Researcher: The target is a lasso peptide biosynthesis chaperone of the PqqD family, from Amycolatopsis.

Target sequence: MSFVFRKHVSLAETEFGAVLLDQRSGRYWEMNPTAALIVRALEAGETPERTAEIVAGKFAVDRDRSLADVSNIIGKIAAAGLLS

Starting nanobody, numbered sequentially along the chain: QVQLQESGGGLVQAGGSLRLSCAASERTSSIYRMGWFRQAPGREREFLAQIRWSGGTTYYAESVKDRTTISRDNAKNTVYLEMNNLNADDTGIYFCAADSFISFSSPEEFDYWGQGTQVTVSS

Modelled complex:
Amino acid sequence: MSFVFRKHVSLAETEFGAVLLDQRSGRYWEMNPTAALIVRALEAGETPERTAEIVAGKFAVDRDRSLADVSNIIGKIAAAGLLS
Amino acid sequence: QVQLQESGGGLVQAGGSLRLSCAASERTSSIYRMGWFRQAPGREREFLAQIRWSGGTTYYAESVKDRTTISRDNAKNTVYLEMNNLNADDTGIYFCAADSFISFSSPEEFDYWGQGTQVTVSS
Repeated sequence: MSFVFRKHVSLAETEFGAVLLDQRSGRYWEMNPTAALIVRALEAGETPERTAEIVAGKFAVDRDRSLADVSNIIGKIAAAGLLS
Repeated sequence: QVQLQESGGGLVQAGGSLRLSCAASERTSSIYRMGWFRQAPGREREFLAQIRWSGGTTYYAESVKDRTTISRDNAKNTVYLEMNNLNADDTGIYFCAADSFISFSSPEEFDYWGQGTQVTVSS
């Protein structure tokens, strides 16, 4: 699965994470630092598996748990209709 | 899946204070925010306060902000609610709520909810 946001979706950094904004609806989602890291890595073209390795190293969480977190976050963003 | 366990409810005298706690069964790195709501019989659930886990920024409902404090203990993944000068209108079920990783920024759109703890204010 390719992780690509729709044209009207923007990602903006915040002091403690990031925000995804759907510019057509005006709806937005706020992300903590872990989620922001995951989304930035996926947007940069990293695989879910490589993203999980990055998260595991940064937040001292085992790889399998990090992969579950990555998969969950992808699912939430997809369910919100934000991906192409 | 975040599980939330509230404690500290019960009978409180009018003019007194409550202090509730809620522990989250999740890693600190997974938590985005935690908050408190309440619901009186026959009424809609009412937002009281929330705290953003990163940075500790707090936000309060205007109706209670003068007498309410939300706080957290990161080491225990626990959020607290203190409310002073209670009256009968404060009687209800108090709910802990949380979002992990990603949340819609509306106060009423939390993903995970505790079962609630009863607070009853008597004279």

Modeller: All structures and binding outcomes here are computed predictions, with no affinity measurements behind them.

Researcher: What does F101I do? The binder's Phe101, in CDR3, packs against the target's Thr34, Ala35, Asp69 and Ile73, and its backbone hydrogen-bonds to Asn32.

Modeller: Predicted binding is weaker. Isoleucine keeps the backbone bond but loses Thr34 and Ala35, and some CDR1 and CDR2 contacts go too. A smaller, branched side chain probably cannot span these helical residues as the ring does.

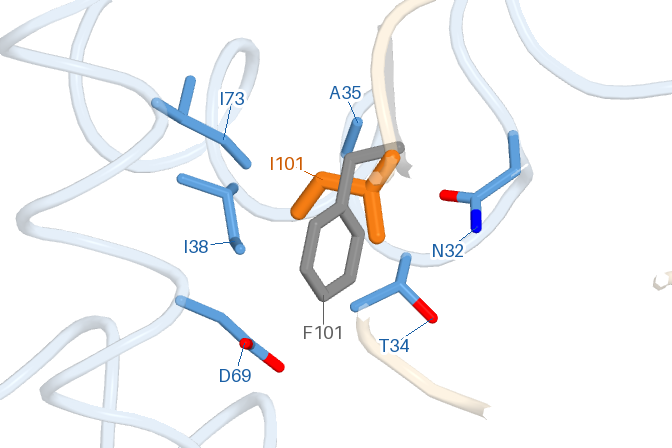
F101I, with the old side chain gray, the new one orange, and target residues including Thr34, Ala35 and Ile73 blue. These views use one predicted model apiece and draw its polar contacts as dashes; the discussion ignores those that don't recur across predictions.

Researcher: And S29F with R52K? In CDR1, Ser29 touches the target's Phe59 and makes backbone hydrogen bonds to Asn32 and Thr34. Arg52, in CDR2, has no steady partner.

Modeller: The calculation disfavors the pair. The binder docks differently, with Lys52 forming a salt bridge to the target's Glu30 and Phe29 holding no lasting contact. The ring may be too bulky there, but the replacements cannot be separated.

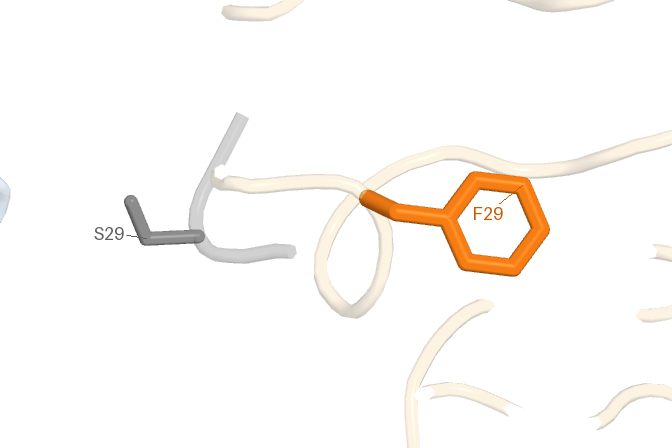
S29F, with the old binder laid onto the new pose.

Researcher: What about R27F? The binder's Arg27, in CDR1, lies against the target's Val61 and like-charged Arg65, and forms a salt bridge with Asp69.

Modeller: That candidate is far less likely to bind, by the model, and has no reliable placement. Phenylalanine cannot pair with Asp69, which suggests that the salt bridge outweighs any repulsion from Arg65.

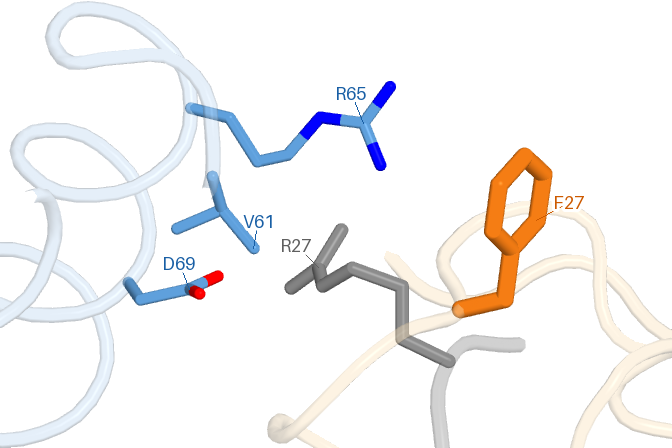
R27F beside the target's Val61, Arg65 and Asp69.

Researcher: How do R52Y and S54V fare in CDR2? Arg52 lacks a steady contact, while Ser54 rests against the target's Phe16 and Pro33.

Modeller: Predicted binding weakens, and the docking becomes uncertain. Branched valine might crowd that spot, or tyrosine might fit poorly, but no dependable contacts tell us which.

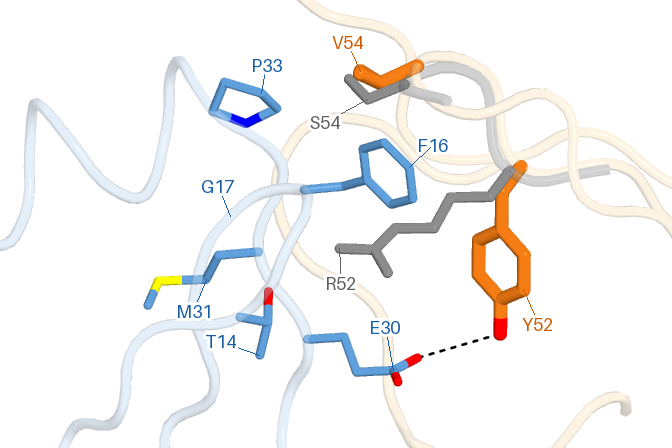
R52Y and S54V near the target's Phe16, Glu30 and Pro33.

Researcher: Take F101G with D111E. Phe101 covers the patch around the target's Ala35 and Ile73, and Asp111, also in CDR3, pairs with its Lys76.

Modeller: This is strongly disfavored by the calculation, with no clear binding arrangement. Glutamate keeps the charge, whereas glycine removes the whole ring and loosens the backbone. That makes F101G the likelier cause, though it is not isolated.

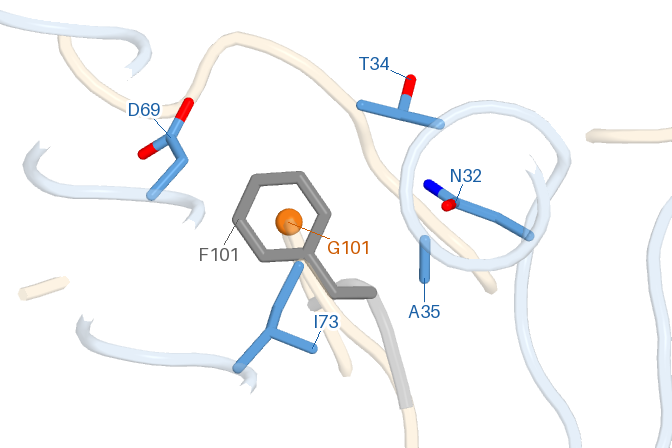
F101G laid onto the earlier pose, with the target's Thr34, Ala35 and Ile73.

Researcher: What happens with F101D, at the ring touching the target's Thr34, Ala35, Asp69 and Ile73?

Modeller: Predicted binding is much weaker, and the model cannot place the binder with confidence. Aspartate would put a negative charge against nonpolar side chains and near Asp69, a likely double penalty.

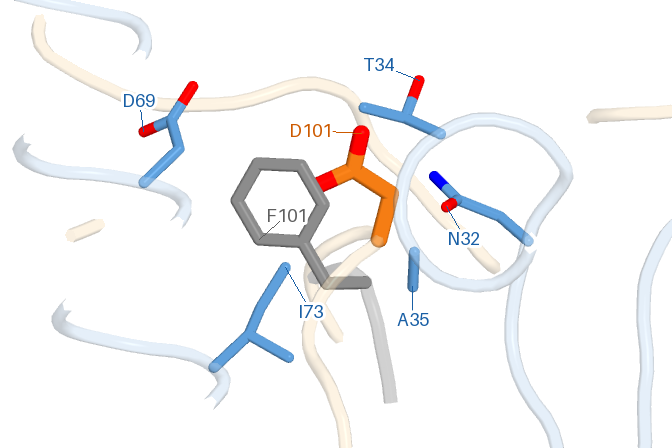
F101D laid onto the earlier pose, with the target's Ala35, Asp69 and Ile73.

Researcher: And Y32T with S103A? Tyr32, in CDR1, hydrogen-bonds to the target's Glu30 and lies along Glu30, Met31 and Asn32. Ser103, in CDR3, bonds to Glu30 backbone to backbone.

Modeller: The calculation favors this candidate, so it becomes the parent sequence. Thr32 touches only the target's Asn32, and Ala103 keeps the backbone bond. The binder's Ser30 gains a backbone bond to Asn32, while Ser105 switches its hydrogen bond to the backbone of the target's Tyr28. Smaller side chains may let the loops settle better, but neither replacement can take the credit alone.

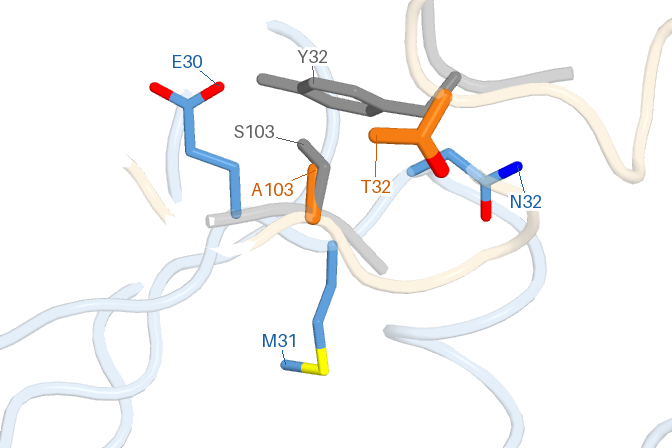
Y32T and S103A beside the target's Glu30, Met31 and Asn32.

Researcher: What of I31W with T32H? Both old CDR1 residues meet the target's Asn32, Ile31 through a backbone hydrogen bond and Thr32 through packing.

Modeller: By the model, binding becomes far less likely. Yet Trp31 keeps the backbone bond, and His32 adds packing and a hydrogen bond with the target's Glu30. The contacts do not explain the drop, although two larger rings could strain the loop.

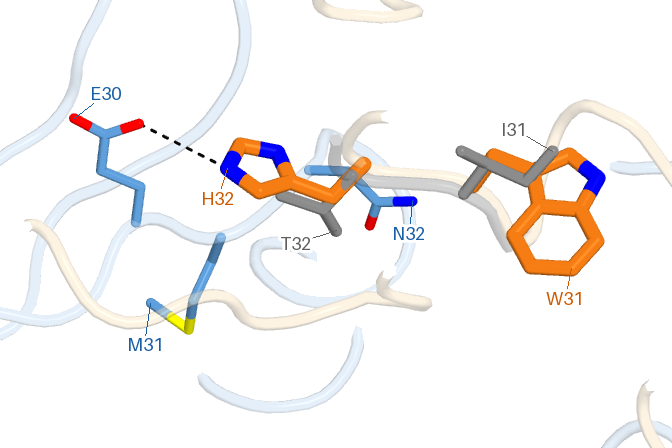
I31W and T32H with the target's Glu30, Met31 and Asn32.

Researcher: How about S30N? The binder's Ser30 has that backbone bond to the target's Asn32.

Modeller: It is disfavored by the calculation. Asn30 only grazes Asn32 and Arg65, and the binder's Arg27 leaves Val61 and Arg65. A new salt bridge between the binder's Glu109 and the target's own Arg27 does not compensate. The larger side chain probably shifts CDR1.

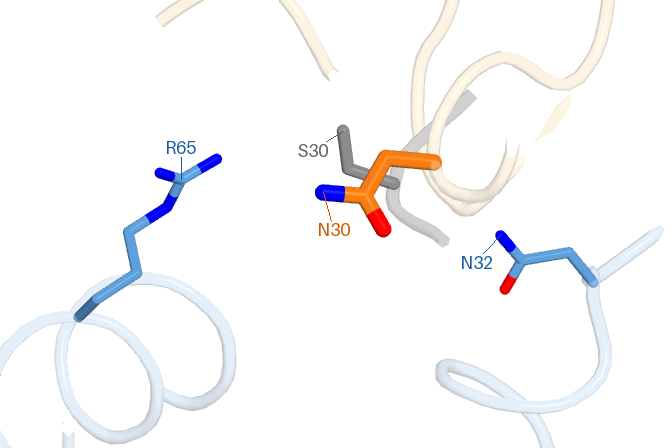
S30N near the target's Asn32 and Arg65.

Researcher: What does F101D do in the present parent sequence? Phe101 still sits against the target's Thr34, Ala35, Asp69 and Ile73.

Modeller: Again predicted binding is far weaker, with no trustworthy docking. The replacements carried forward do not appear to make this patch any more tolerant of an acid.

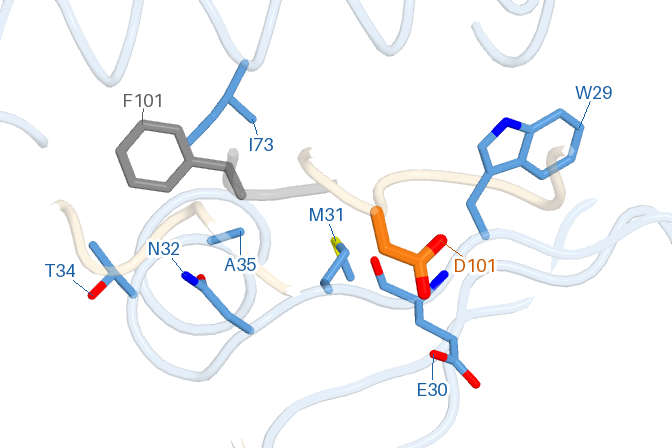
F101D laid onto the earlier pose, with the target's Asn32, Ala35 and Ile73.

Researcher: And F104R? Phe104, in CDR3, leans on the target's Arg27 and Trp29.

Modeller: Predicted binding is stronger, and this becomes the parent sequence. Arg104 keeps only the Trp29 contact, and the binder's Ser105 loses a hydrogen bond to the target's Tyr28 backbone. Arginine can lie against an indole ring while tolerating solvent, which may help, but the contacts alone do not account for the gain.

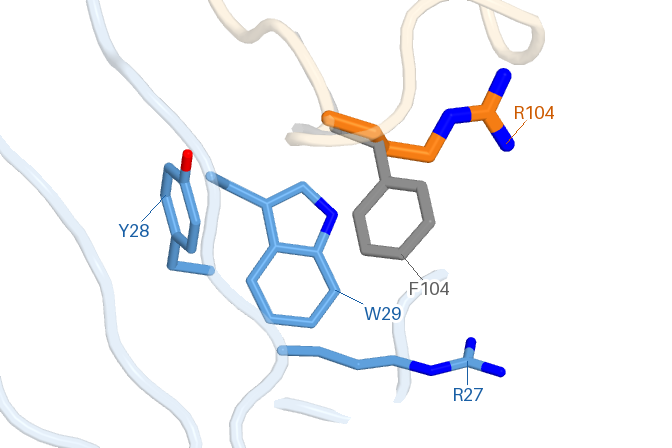
F104R beside the target's Arg27, Tyr28 and Trp29.

Researcher: Consider F101I with R104H. Phe101 fills its patch by the target's Ala35 and Ile73, and Arg104 rests on Trp29.

Modeller: The calculation heavily disfavors them and finds no convincing placement. F101I alone was already unfavorable in the starting design. Shorter, mostly uncharged histidine may add to the cost by meeting Trp29 less well, but its share is unknown.

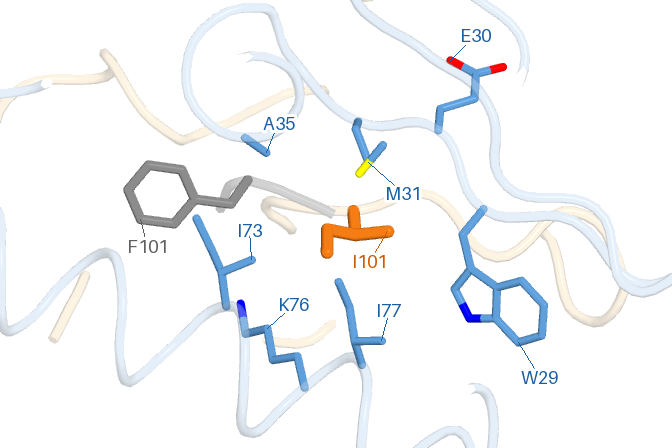
F101I laid onto the earlier pose, with the target's Trp29, Ala35 and Ile73.

Researcher: What about S54A, where serine touches the target's Phe16 and Pro33?

Modeller: Predicted binding is essentially unchanged, and the parent sequence stays. Alanine keeps the same contacts, so the hydroxyl seems dispensable.

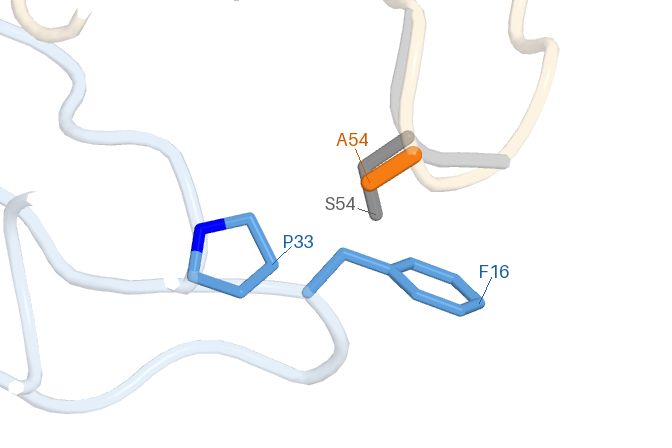
S54A against the target's Phe16 and Pro33.

Researcher: And R52K alone? In this parent sequence, Arg52 touches the target's Phe16 and forms a salt bridge with Glu30.

Modeller: The candidate is about as likely to bind, by the model, and is not carried forward. Lysine loses Phe16 but keeps the salt bridge, so either positive side chain appears to serve. This points toward S29F as the trouble in the earlier pair, though the background differed.

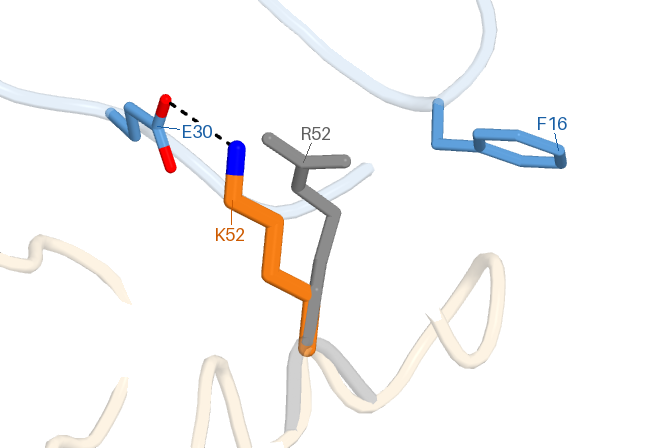
R52K with the target's Phe16 and Glu30.

Researcher: How does Y112L fare? Tyr112, at the end of CDR3, only brushes the target's Lys76.

Modeller: Predicted binding is weaker. Leu112 has no steady target contact, while the binder's Arg104 leaves Trp29 and sits near the target's like-charged Arg27. The tyrosine may support the shape of CDR3 and so position distant residues.

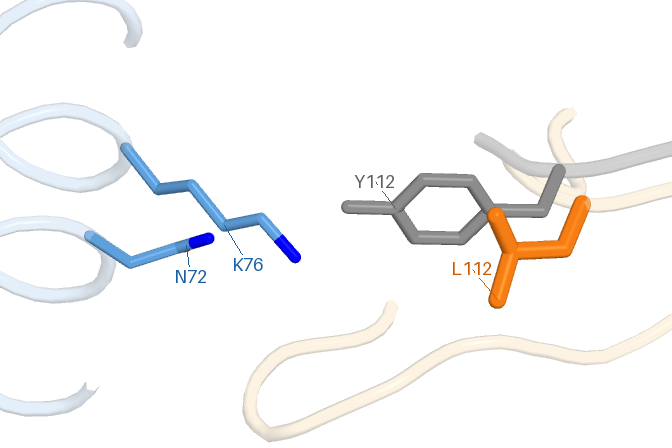
Y112L near the target's Asn72 and Lys76.

Researcher: What does S105G do? Ser105, in CDR3, packs against the target's Tyr28, and their backbones are hydrogen-bonded.

Modeller: It is favored by the calculation and becomes the parent sequence. Gly105 keeps that bond and adds hydrogen bonding from its backbone to Tyr28. With no side chain, the loop can probably approach the target's strand at a better angle.

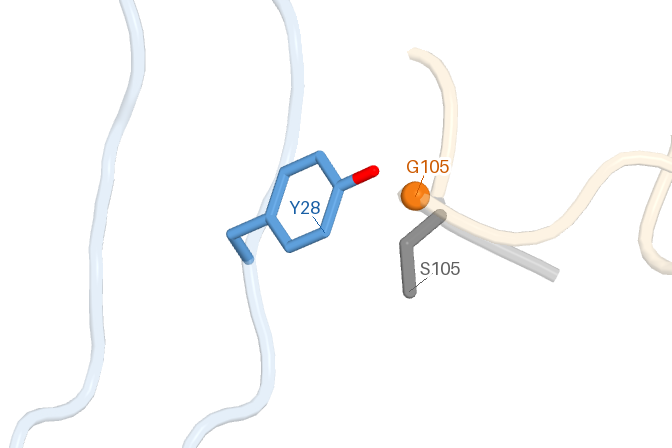
S105G beside the target's Tyr28.

Researcher: And S54A in this background? Ser54 still meets the target's Phe16 and Pro33.

Modeller: The calculation shows no real preference, so serine stays. Alanine again holds the same contacts, consistent with small size mattering more than polarity here.

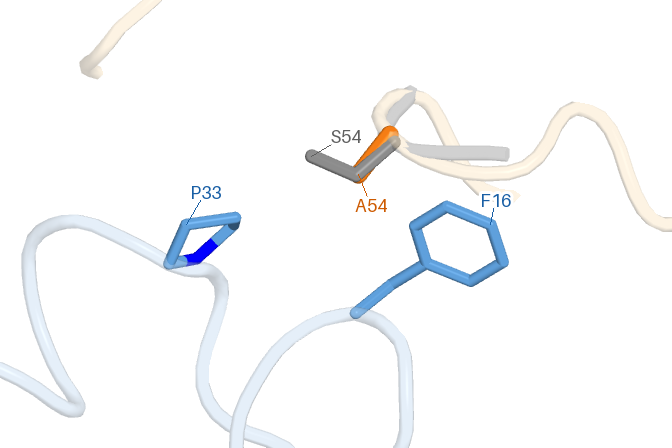
S54A next to the target's Phe16 and Pro33.

Researcher: What about I102S with A103F in CDR3? Ile102 nestles against the target's Trp29, Met31 and Ile77, and Ala103 pairs its backbone with Glu30.

Modeller: This candidate is much less likely to bind, by the model, and its position is unresolved. Serine would leave a hydrophobic patch poorly covered, and phenylalanine could obstruct the backbone pairing. Either or both may be responsible.

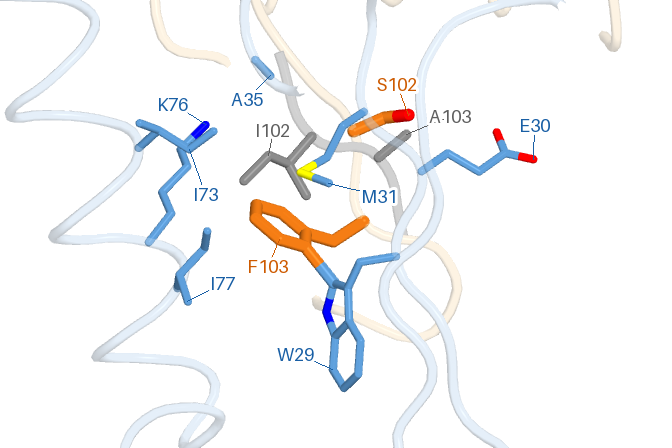
I102S and A103F among the target's Trp29, Glu30, Met31 and Ile77.

Researcher: And R27K with F101P? The binder's Arg27 touches the target's Val61 and Arg65 and pairs with Asp69. Phe101 has its helical patch and its backbone bond to Asn32.

Modeller: Predicted binding is far weaker, with no dependable model of the complex. Lysine keeps the charge, but proline lacks both the aromatic ring and a backbone NH, and it constrains the loop. F101P is the likelier cause, though R27K cannot be cleared.

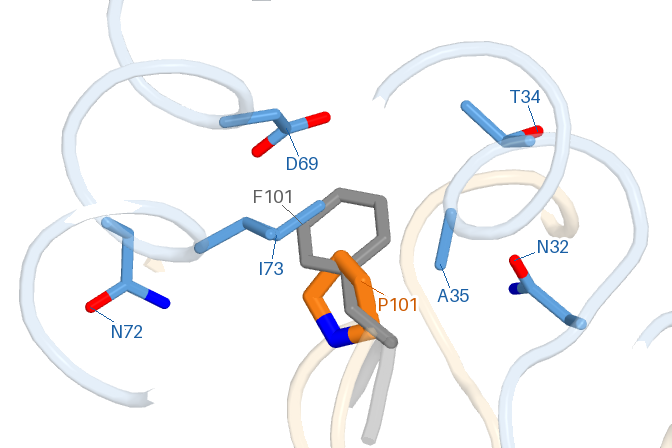
F101P with the target's Asn32, Ala35, Asp69 and Ile73.

Researcher: Which design comes out best overall?

Modeller: The one carrying Y32T, S103A, F104R and S105G. Its predicted binding is far stronger than that of the start, and its interface is modelled with confidence.

Final sequence: QVQLQESGGGLVQAGGSLRLSCAASERTSSITRMGWFRQAPGREREFLAQIRWSGGTTYYAESVKDRTTISRDNAKNTVYLEMNNLNADDTGIYFCAADSFIARGSPEEFDYWGQGTQVTVSS

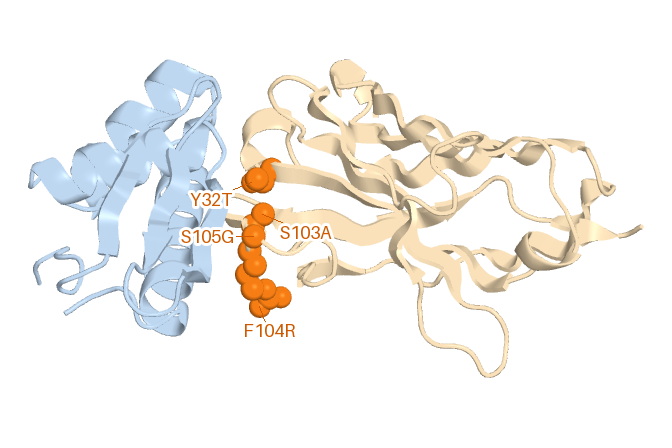
The final complex, with the target pale blue, the binder pale orange, and side chains that differ from the start as orange spheres.

Researcher: So what does this target want from a binder?

Modeller: The predictions favor a hydrophobic anchor in CDR3, with Phe101 against the target's Thr34, Ala35, Asp69 and Ile73, and Ile102 against Trp29, Met31 and Ile77. Around it, the binder's backbone pairs with the target's Tyr28, Glu30 and Asn32, helped apparently by small residues such as Ala103 and Gly105. Arginine is preferred at binder position 104, on Trp29, and Tyr112 seems to support the loop.

In CDR1, they favor Arg27 paired with the target's Asp69, and compact residues at positions 29 to 32, around the target's Asn32. The final design also pairs its Glu26 with the target's Arg65. In CDR2, arginine or lysine at 52 suits the target's Glu30, and serine or alanine at 54 suits Phe16 and Pro33.

The predictions argue against shrinking or charging position 101, losing the positive charge at binder position 27, and adding bulk along CDR1, even when it brings extra contacts. Polarity at 102 and bulk at 103 are also suspect, though they appear only together.